The target was the HK97 gp10 family phage protein from Streptomyces.

Target sequence: MSGGAFTDPTALAAALERGAAQTVAAMHAVMRHRSQALVEQVQHNASGRPGPRVITGKYRASWRADVQAAGPVVVAEVGTSAPQARRLAFGFVGADSLGRHYAQPPFPHLGPAVAQAGPVLVRELNDAVKRSL

Starting minibinder sequence: MAKYLFVVIFDPKLAEKAKKLFEEILEDEDLSDEEVKEKISKLVKKLGKESKPDSEKDFNIFFFRN

Predicted complex (target, then binder):
């Protein structure tokens, strides 16, 4: 009795599969929480500082997080469909028909938020995996 | 539109396949935003069906900027 043993290989396999399902659920929860926190950080970074006139309350409110999961695959989408978003978030580099070069740097709202959020996400996902063992 | 996708895959055997398939969707300039969203949803479901439980408890994270 004191040693314990698996005498039913089906029960052992089910226990291993249950552990994987618990891990995926924990990872989904982390992804949901962190993606929403990223939206809030973007909104915060886009508030209370001088910036281009295209950064409006409507623009800030348009940032959204959507999380999908199926089995061991979890995808978090954080973004906005606002028409000004690409230039603001990623900057712009191009040339006109006269060969004149343009460079517009990113407005520091998404970039800084992602830079801060990435390490936290990795750490929390690792912690969730460890707790599920 | 501007967005980041954070893709986490808890099946190391699928990780490289999944990365390539997500890249193909996101790099296709002919797709509308709605078509991209639909294709990603279908891909997530497809990959979920292909995955198998793994005792290693490992994962991969991919970041995509679109």
């Amino acid at each position: 009795m004191s040693g314990g043993a698996f005498t039913d290989p089906t029960a052992l396999a089910a226990a291993l599969e249950r552990g994987a399902a618990q891990t995926v659920a924990a990872m989904h929860a982390v992804m949901r929480h962190r993606s929403q926190a990223l939206v809030e950080q973007v909104q915060h970074n886009a508030s209370g500082r001088p910036g281009p006139r295209v950064i409006t309350g409507k623009y800030r409110a348009s940032w959204r997080a959507d999380v999908q999961a199926a089995g061991p695959v979890v995808v978090a989408e954080v973004g906005t469909s606002a028409p000004q978003a690409r230039r603001l978030a990623f900057g712009f580099v191009g040339a006109d028909s006269l060969g004149r070069h343009y460079a517009q740097p990113p407005f520091p709202h998404l970039g800084p938020a992602v830079a801060q959020a990435g390490p936290v996400l990795v750490r929390e996902l690792n912690d969730a995996v460890k707790r599920s063992l | 539109m501007a967005k980041y996708l954070f893709v986490v895959i808890f099946d190391p055997k699928l990780a490289e396949k999944a990365k390539k398939l997500f890249e193909e969707i996101l790099e296709d300039e002919d797709l509308s935003d709605e078509e991209v969203k639909e294709k990603i949803s279908k891909l997530v479901k497809k990959l979920g069906k292909e995955s198998k439980p793994d005792s290693e408890k490992d994962f991969n994270i991919f970041f995509f900027r679109n």

All structures and binding effects described here were predicted by computation, and none was measured.

Trial 1 changed A to L at position 2 and V to A at position 8, both in the binder's first strand. Predicted affinity rose, and this design became the template for further mutations. L2 kept the backbone hydrogen bond to target T80 and the packing against A85 and F90, while trading R86 for L110. A8 kept its backbone bond to target V74 but lost M27, M31 and L125. Leucine may have suited its largely nonpolar surroundings, though neither mutation was tested alone.

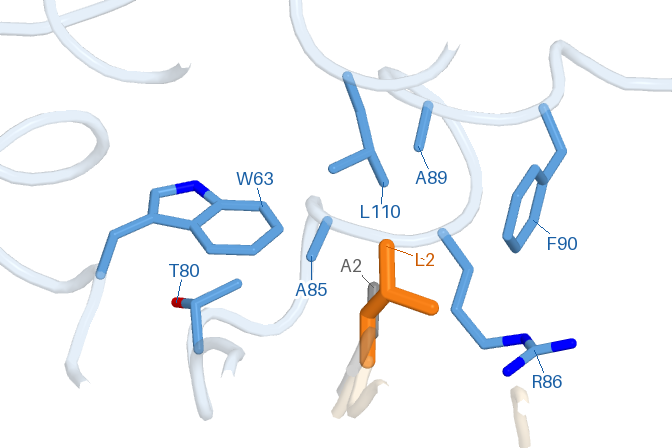
A to L at position 2 near target A85, F90 and L110, with the old side chain gray, the new one orange and target residues blue. Here and below, any dashes link polar atoms that lie close in one sampled model; the text counts only contacts that most of the models share.

Trial 2 changed L to R at position 2 and F to H at loop position 59. Predicted affinity fell sharply. In the template, L2 lay against target A85, F90 and L110, and binder F59 against target M27, L125, N126 and V129. The variant could not be placed reliably, perhaps because both mutations brought polar groups to mostly hydrophobic patches.

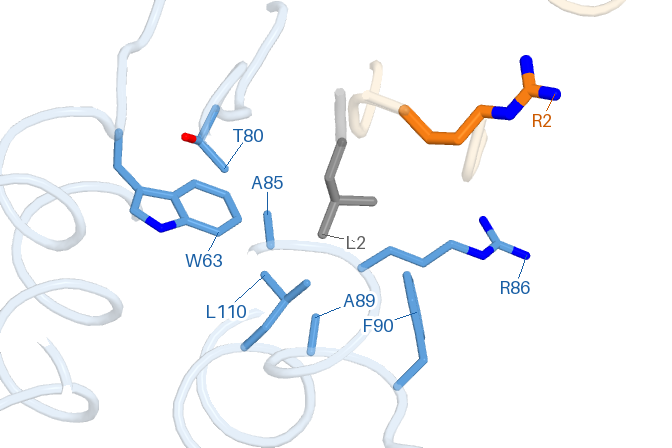
L to R at position 2, with target A85, F90 and L110.

Trial 3 made two loop mutations, S to Y at position 51 and P to F at position 53. The pair was expected to hurt binding greatly. Binder S51 had touched target P72, while binder P53 had no stable partner. No dependable complex emerged to show how the two rings would sit.

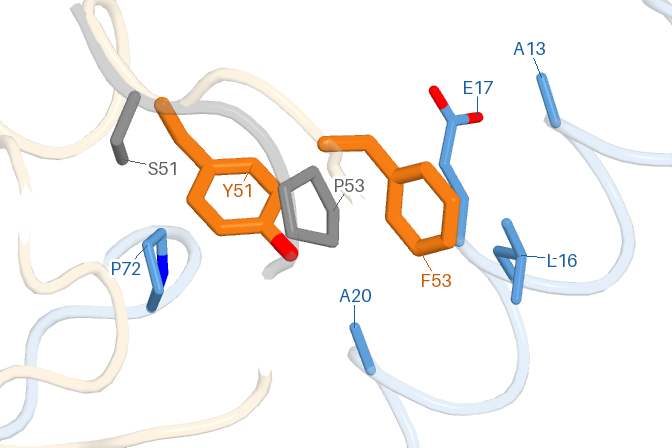
S to Y at position 51 and P to F at position 53, overlaid on the template's pose near target E17, A20 and P72.

Trial 4 changed only S to L at position 51. Predicted affinity dropped steeply, again without a reliable binding mode. Together with trial 3, this suggested that the site beside target P72 needed a small or polar side chain.

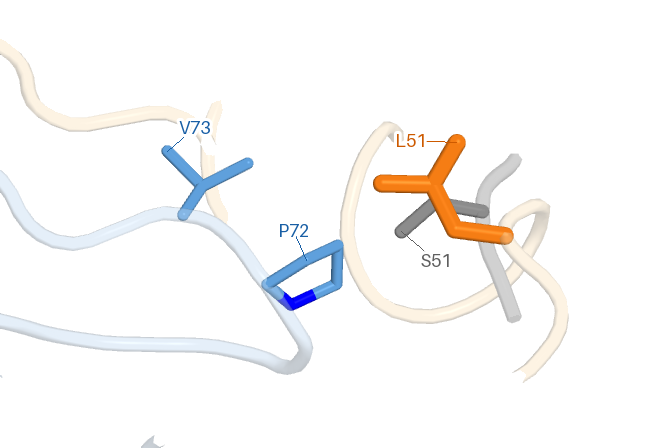
S to L at position 51, beside target P72 and V73.

Trial 5 combined M to Q at position 1, A to Y at position 8 and K to M at position 52. Predicted affinity fell far below the template's. Y8 reached target M27, M31, V74 and L125, and binder Q1 met target S81, while loop position 52 still had no steady partner. Binder F6, I40 and K57 lost target L121, E77 and L133, respectively, so fitting the tyrosine may have displaced other parts of the binder.

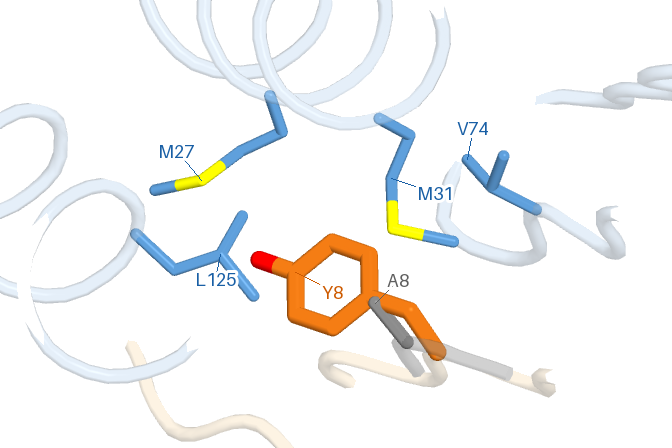
A to Y at position 8, among target M27, M31, V74 and L125.

Trial 6 changed F to H at position 63, in the second strand. Predicted affinity held about level, and the template was kept. Histidine gave up the phenylalanine's contacts with target G118, L121 and V122, while binder L47 gained target V73. The ring's packing seemed dispensable or easily offset.

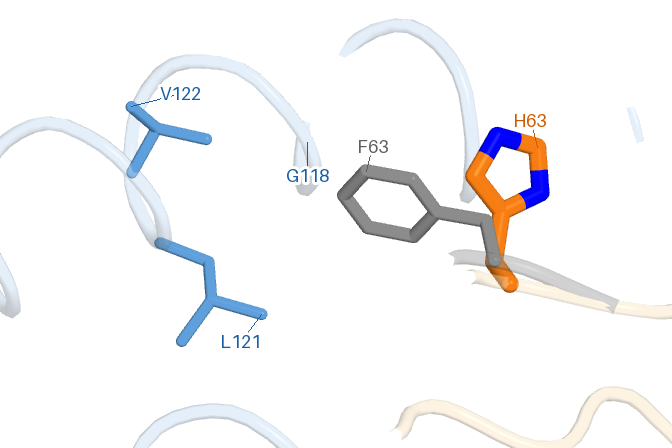
F to H at position 63, with target G118, L121 and V122.

Trial 7 changed A to R at position 8 and F to Y at position 10, in the adjoining loop. A large fall in predicted affinity followed. The old residues had formed backbone bonds to target V74 and P72, and the phenylalanine had also touched target T23, M27 and V129. The variant had no trustworthy placement; an added charge and hydroxyl may have been costly to bury there.

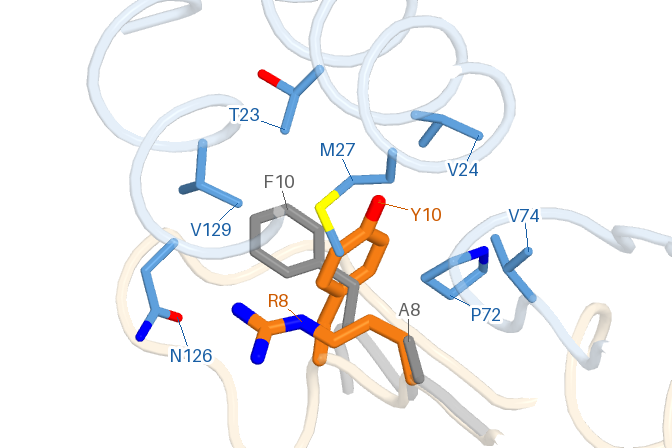
A to R at position 8 and F to Y at position 10, near target M27, P72 and V74.

Trial 8 changed L to E at position 5, in the first strand. This was expected to hurt binding severely. Leucine had rested on target V75 and E77, and without it no convincing complex was found. Glutamate probably both removed nonpolar packing and repelled E77.

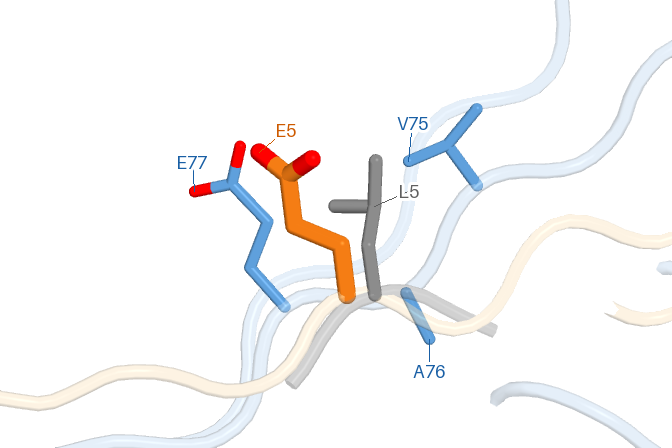
L to E at position 5, opposite target V75, A76 and E77.

Trial 9 paired V to E at position 7 with S to R at loop position 55. Predicted affinity plunged. Binder V7 had lain against target V75, whereas binder S55 had no lasting contact. The variant's position was unresolved, but a charge facing V75 was a plausible cause.

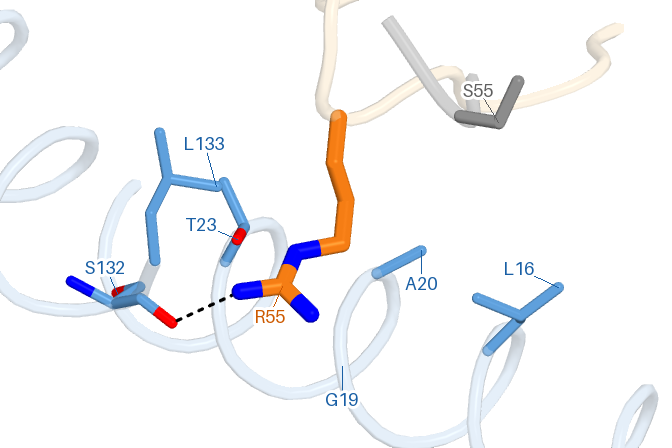
S to R at position 55, near target A20, T23 and L133.

Trial 10 changed L to Y at position 2 and D to V at loop position 11. Predicted affinity fell. Y2 added target W63, R86 and A89 to the leucine's partners, and binder V11 settled against target P72. However, binder F6, F10 and I40 lost target L121, V129 and E77, respectively. The local gains apparently came at the expense of the wider fit.

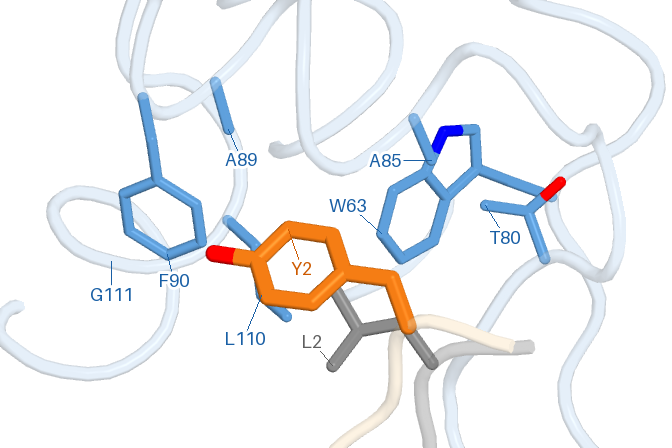
L to Y at position 2, with target W63, A89, F90 and L110.

Trial 11 changed K to R at position 37, in the second helix. The mutation was expected to help binding and was carried into the template. The residue's salt bridge moved from target E77 to target D66, perhaps through arginine's longer reach. Along the same helix, I40 gained target V75 and binder V44 gained target Q68 and A70, although binder L5 lost target V75 and binder F10 lost target V129.

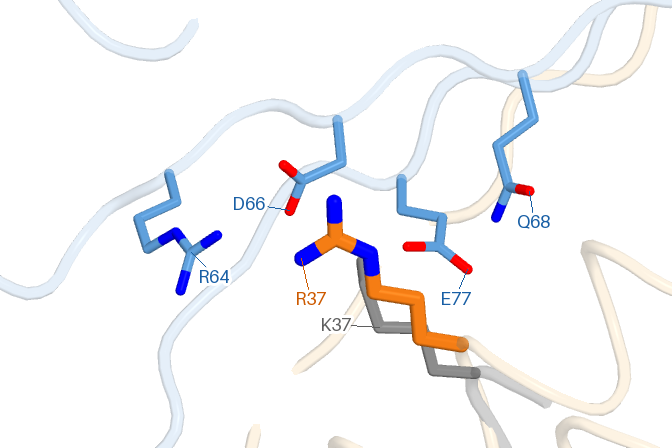
K to R at position 37, among target R64, D66, Q68 and E77.

Trial 12 combined A to E at position 8, R to N at position 37 and K to L at loop position 57. Predicted affinity fell a long way. Binder N37 lost the salt bridge to target D66, and binder L57 exchanged target L133 for T23 and V129. Binder E8 put a carboxylate against target M27 and M31, probably an unfavorable setting for a charge. Binder F6 and I40 also lost packing.

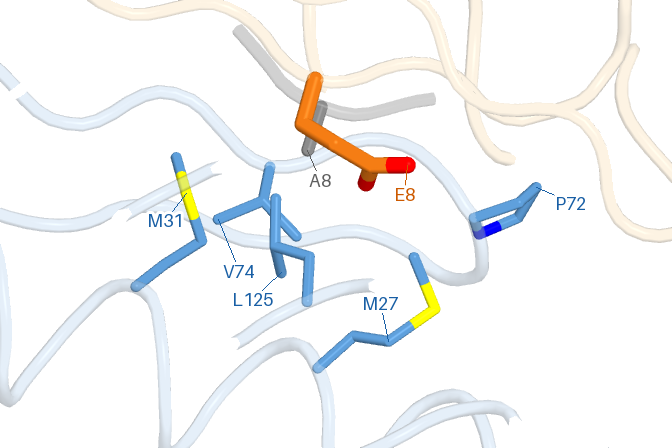
A to E at position 8, beside target M27, M31 and V74.

Trial 13 changed F to V at position 22, in the first helix. It was expected to hurt binding. The ring had reached target V75, whereas valine, presumably too short, made no stable contact. Binder I40 and V44 also lost target E77 and Q68, respectively.

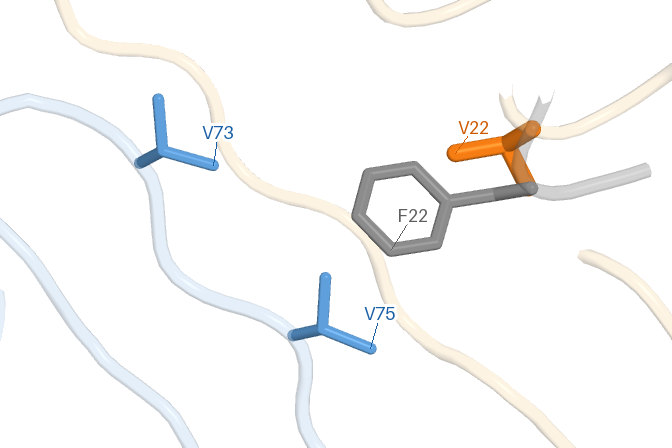
F to V at position 22, with target V73 and V75.

Trial 14 changed A to V at position 8, F to G at position 10 and I to V at position 61, in the second strand. Predicted affinity rose, and all three entered the template. Binder V8 retained target M31 and V74. Binder G10 lost the ring's packing on target M27 and P72 but kept the backbone bond to P72, while its neighbor I9 gained target V73. Position 61 shifted from target L121 to V122. Glycine may have let the strand's end settle, but the three effects could not be separated.

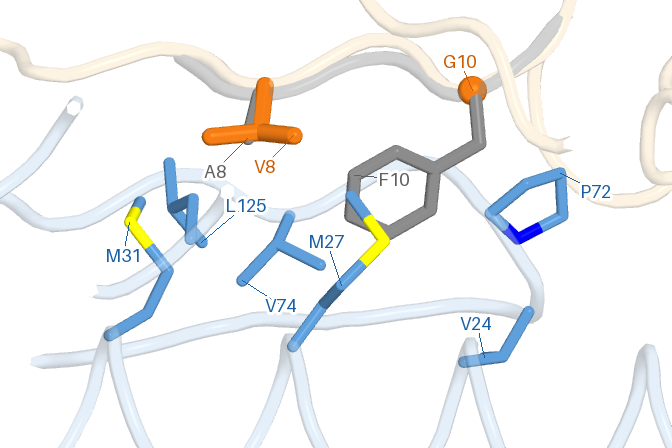
A to V at position 8 and F to G at position 10, near target M27, M31, P72 and V74.

Trial 15 changed K to R at position 19, K to G at position 57 and D to N at position 58. Predicted affinity hardly moved, so the template stood. Binder positions 19, in the first helix, and 58, in a loop, had no steady partners before or after. Glycine lost the lysine's hydrogen bond to target T23 and only grazed V129 and L133, suggesting that those contacts were not essential.

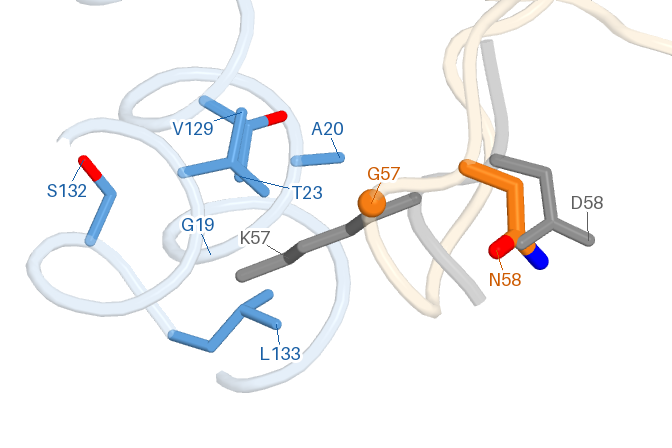
K to G at position 57 and D to N at position 58, near target T23, V129 and L133.

Trial 16 changed R to D at position 37, K to G at position 57 and V to S at position 61. The set was expected neither to help nor to hurt appreciably, and was not kept. The arginine had bridged to target D66 and E77 while lying near the like-charged target R64; aspartate lost those bridges and sat near E77. Binder G57 and S61 only brushed the target, while binder L5 and V8 gained target V75 and L125, respectively. The contacts did not clearly explain why the charge reversal was tolerated, but the result pointed toward position 8 as the likelier problem in trial 12.

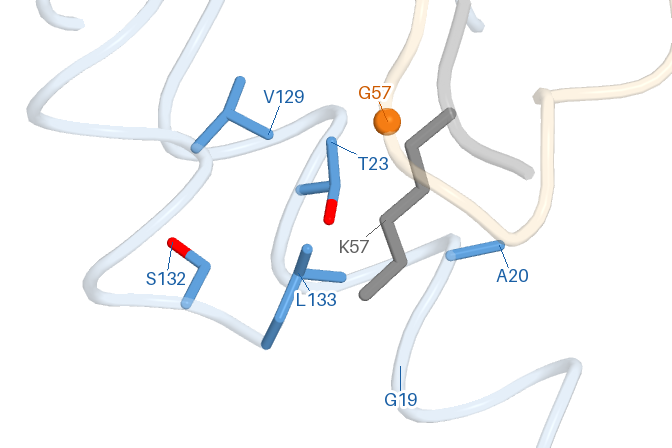
K to G at position 57, with target T23, V129 and L133.

The best design came from trial 14, with predicted affinity far above the start. It carried A to L at position 2, F to G at position 10, K to R at position 37 and I to V at position 61, with position 8 back at its original valine.

Final sequence: MLKYLFVVIGDPKLAEKAKKLFEEILEDEDLSDEEVREKISKLVKKLGKESKPDSEKDFNVFFFRN

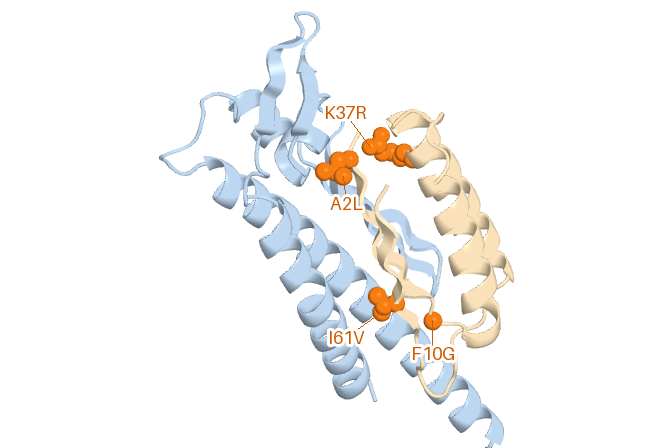
The final complex, with the target pale blue, the binder pale orange and side chains that differ from the start as orange spheres.

The predictions favored a binder strand paired with the target's strand, through backbone bonds from positions 2, 4, 6, 8 and 10 to target T80, V78, A76, V74 and P72. Along it, they favored leucine at 2, nonpolar side chains at 5 and 7, and small alanine or valine at 8, with no ring required at 10. Binder Y4 and F6 supplied aromatic packing but were never varied. Elsewhere in the binder, the preferred residues were phenylalanine at 22, reaching target V75, serine at 51, and arginine over lysine at 37, although its salt bridges did not appear indispensable. Positions 57, 61 and 63 were more forgiving. The predictions argued against glutamate at 5, bulk at 51 and a shortened side chain at 22. Less directly, since these came with other mutations, they also argued against charges at 2, 7 and 8 and tyrosine at 2 or 8.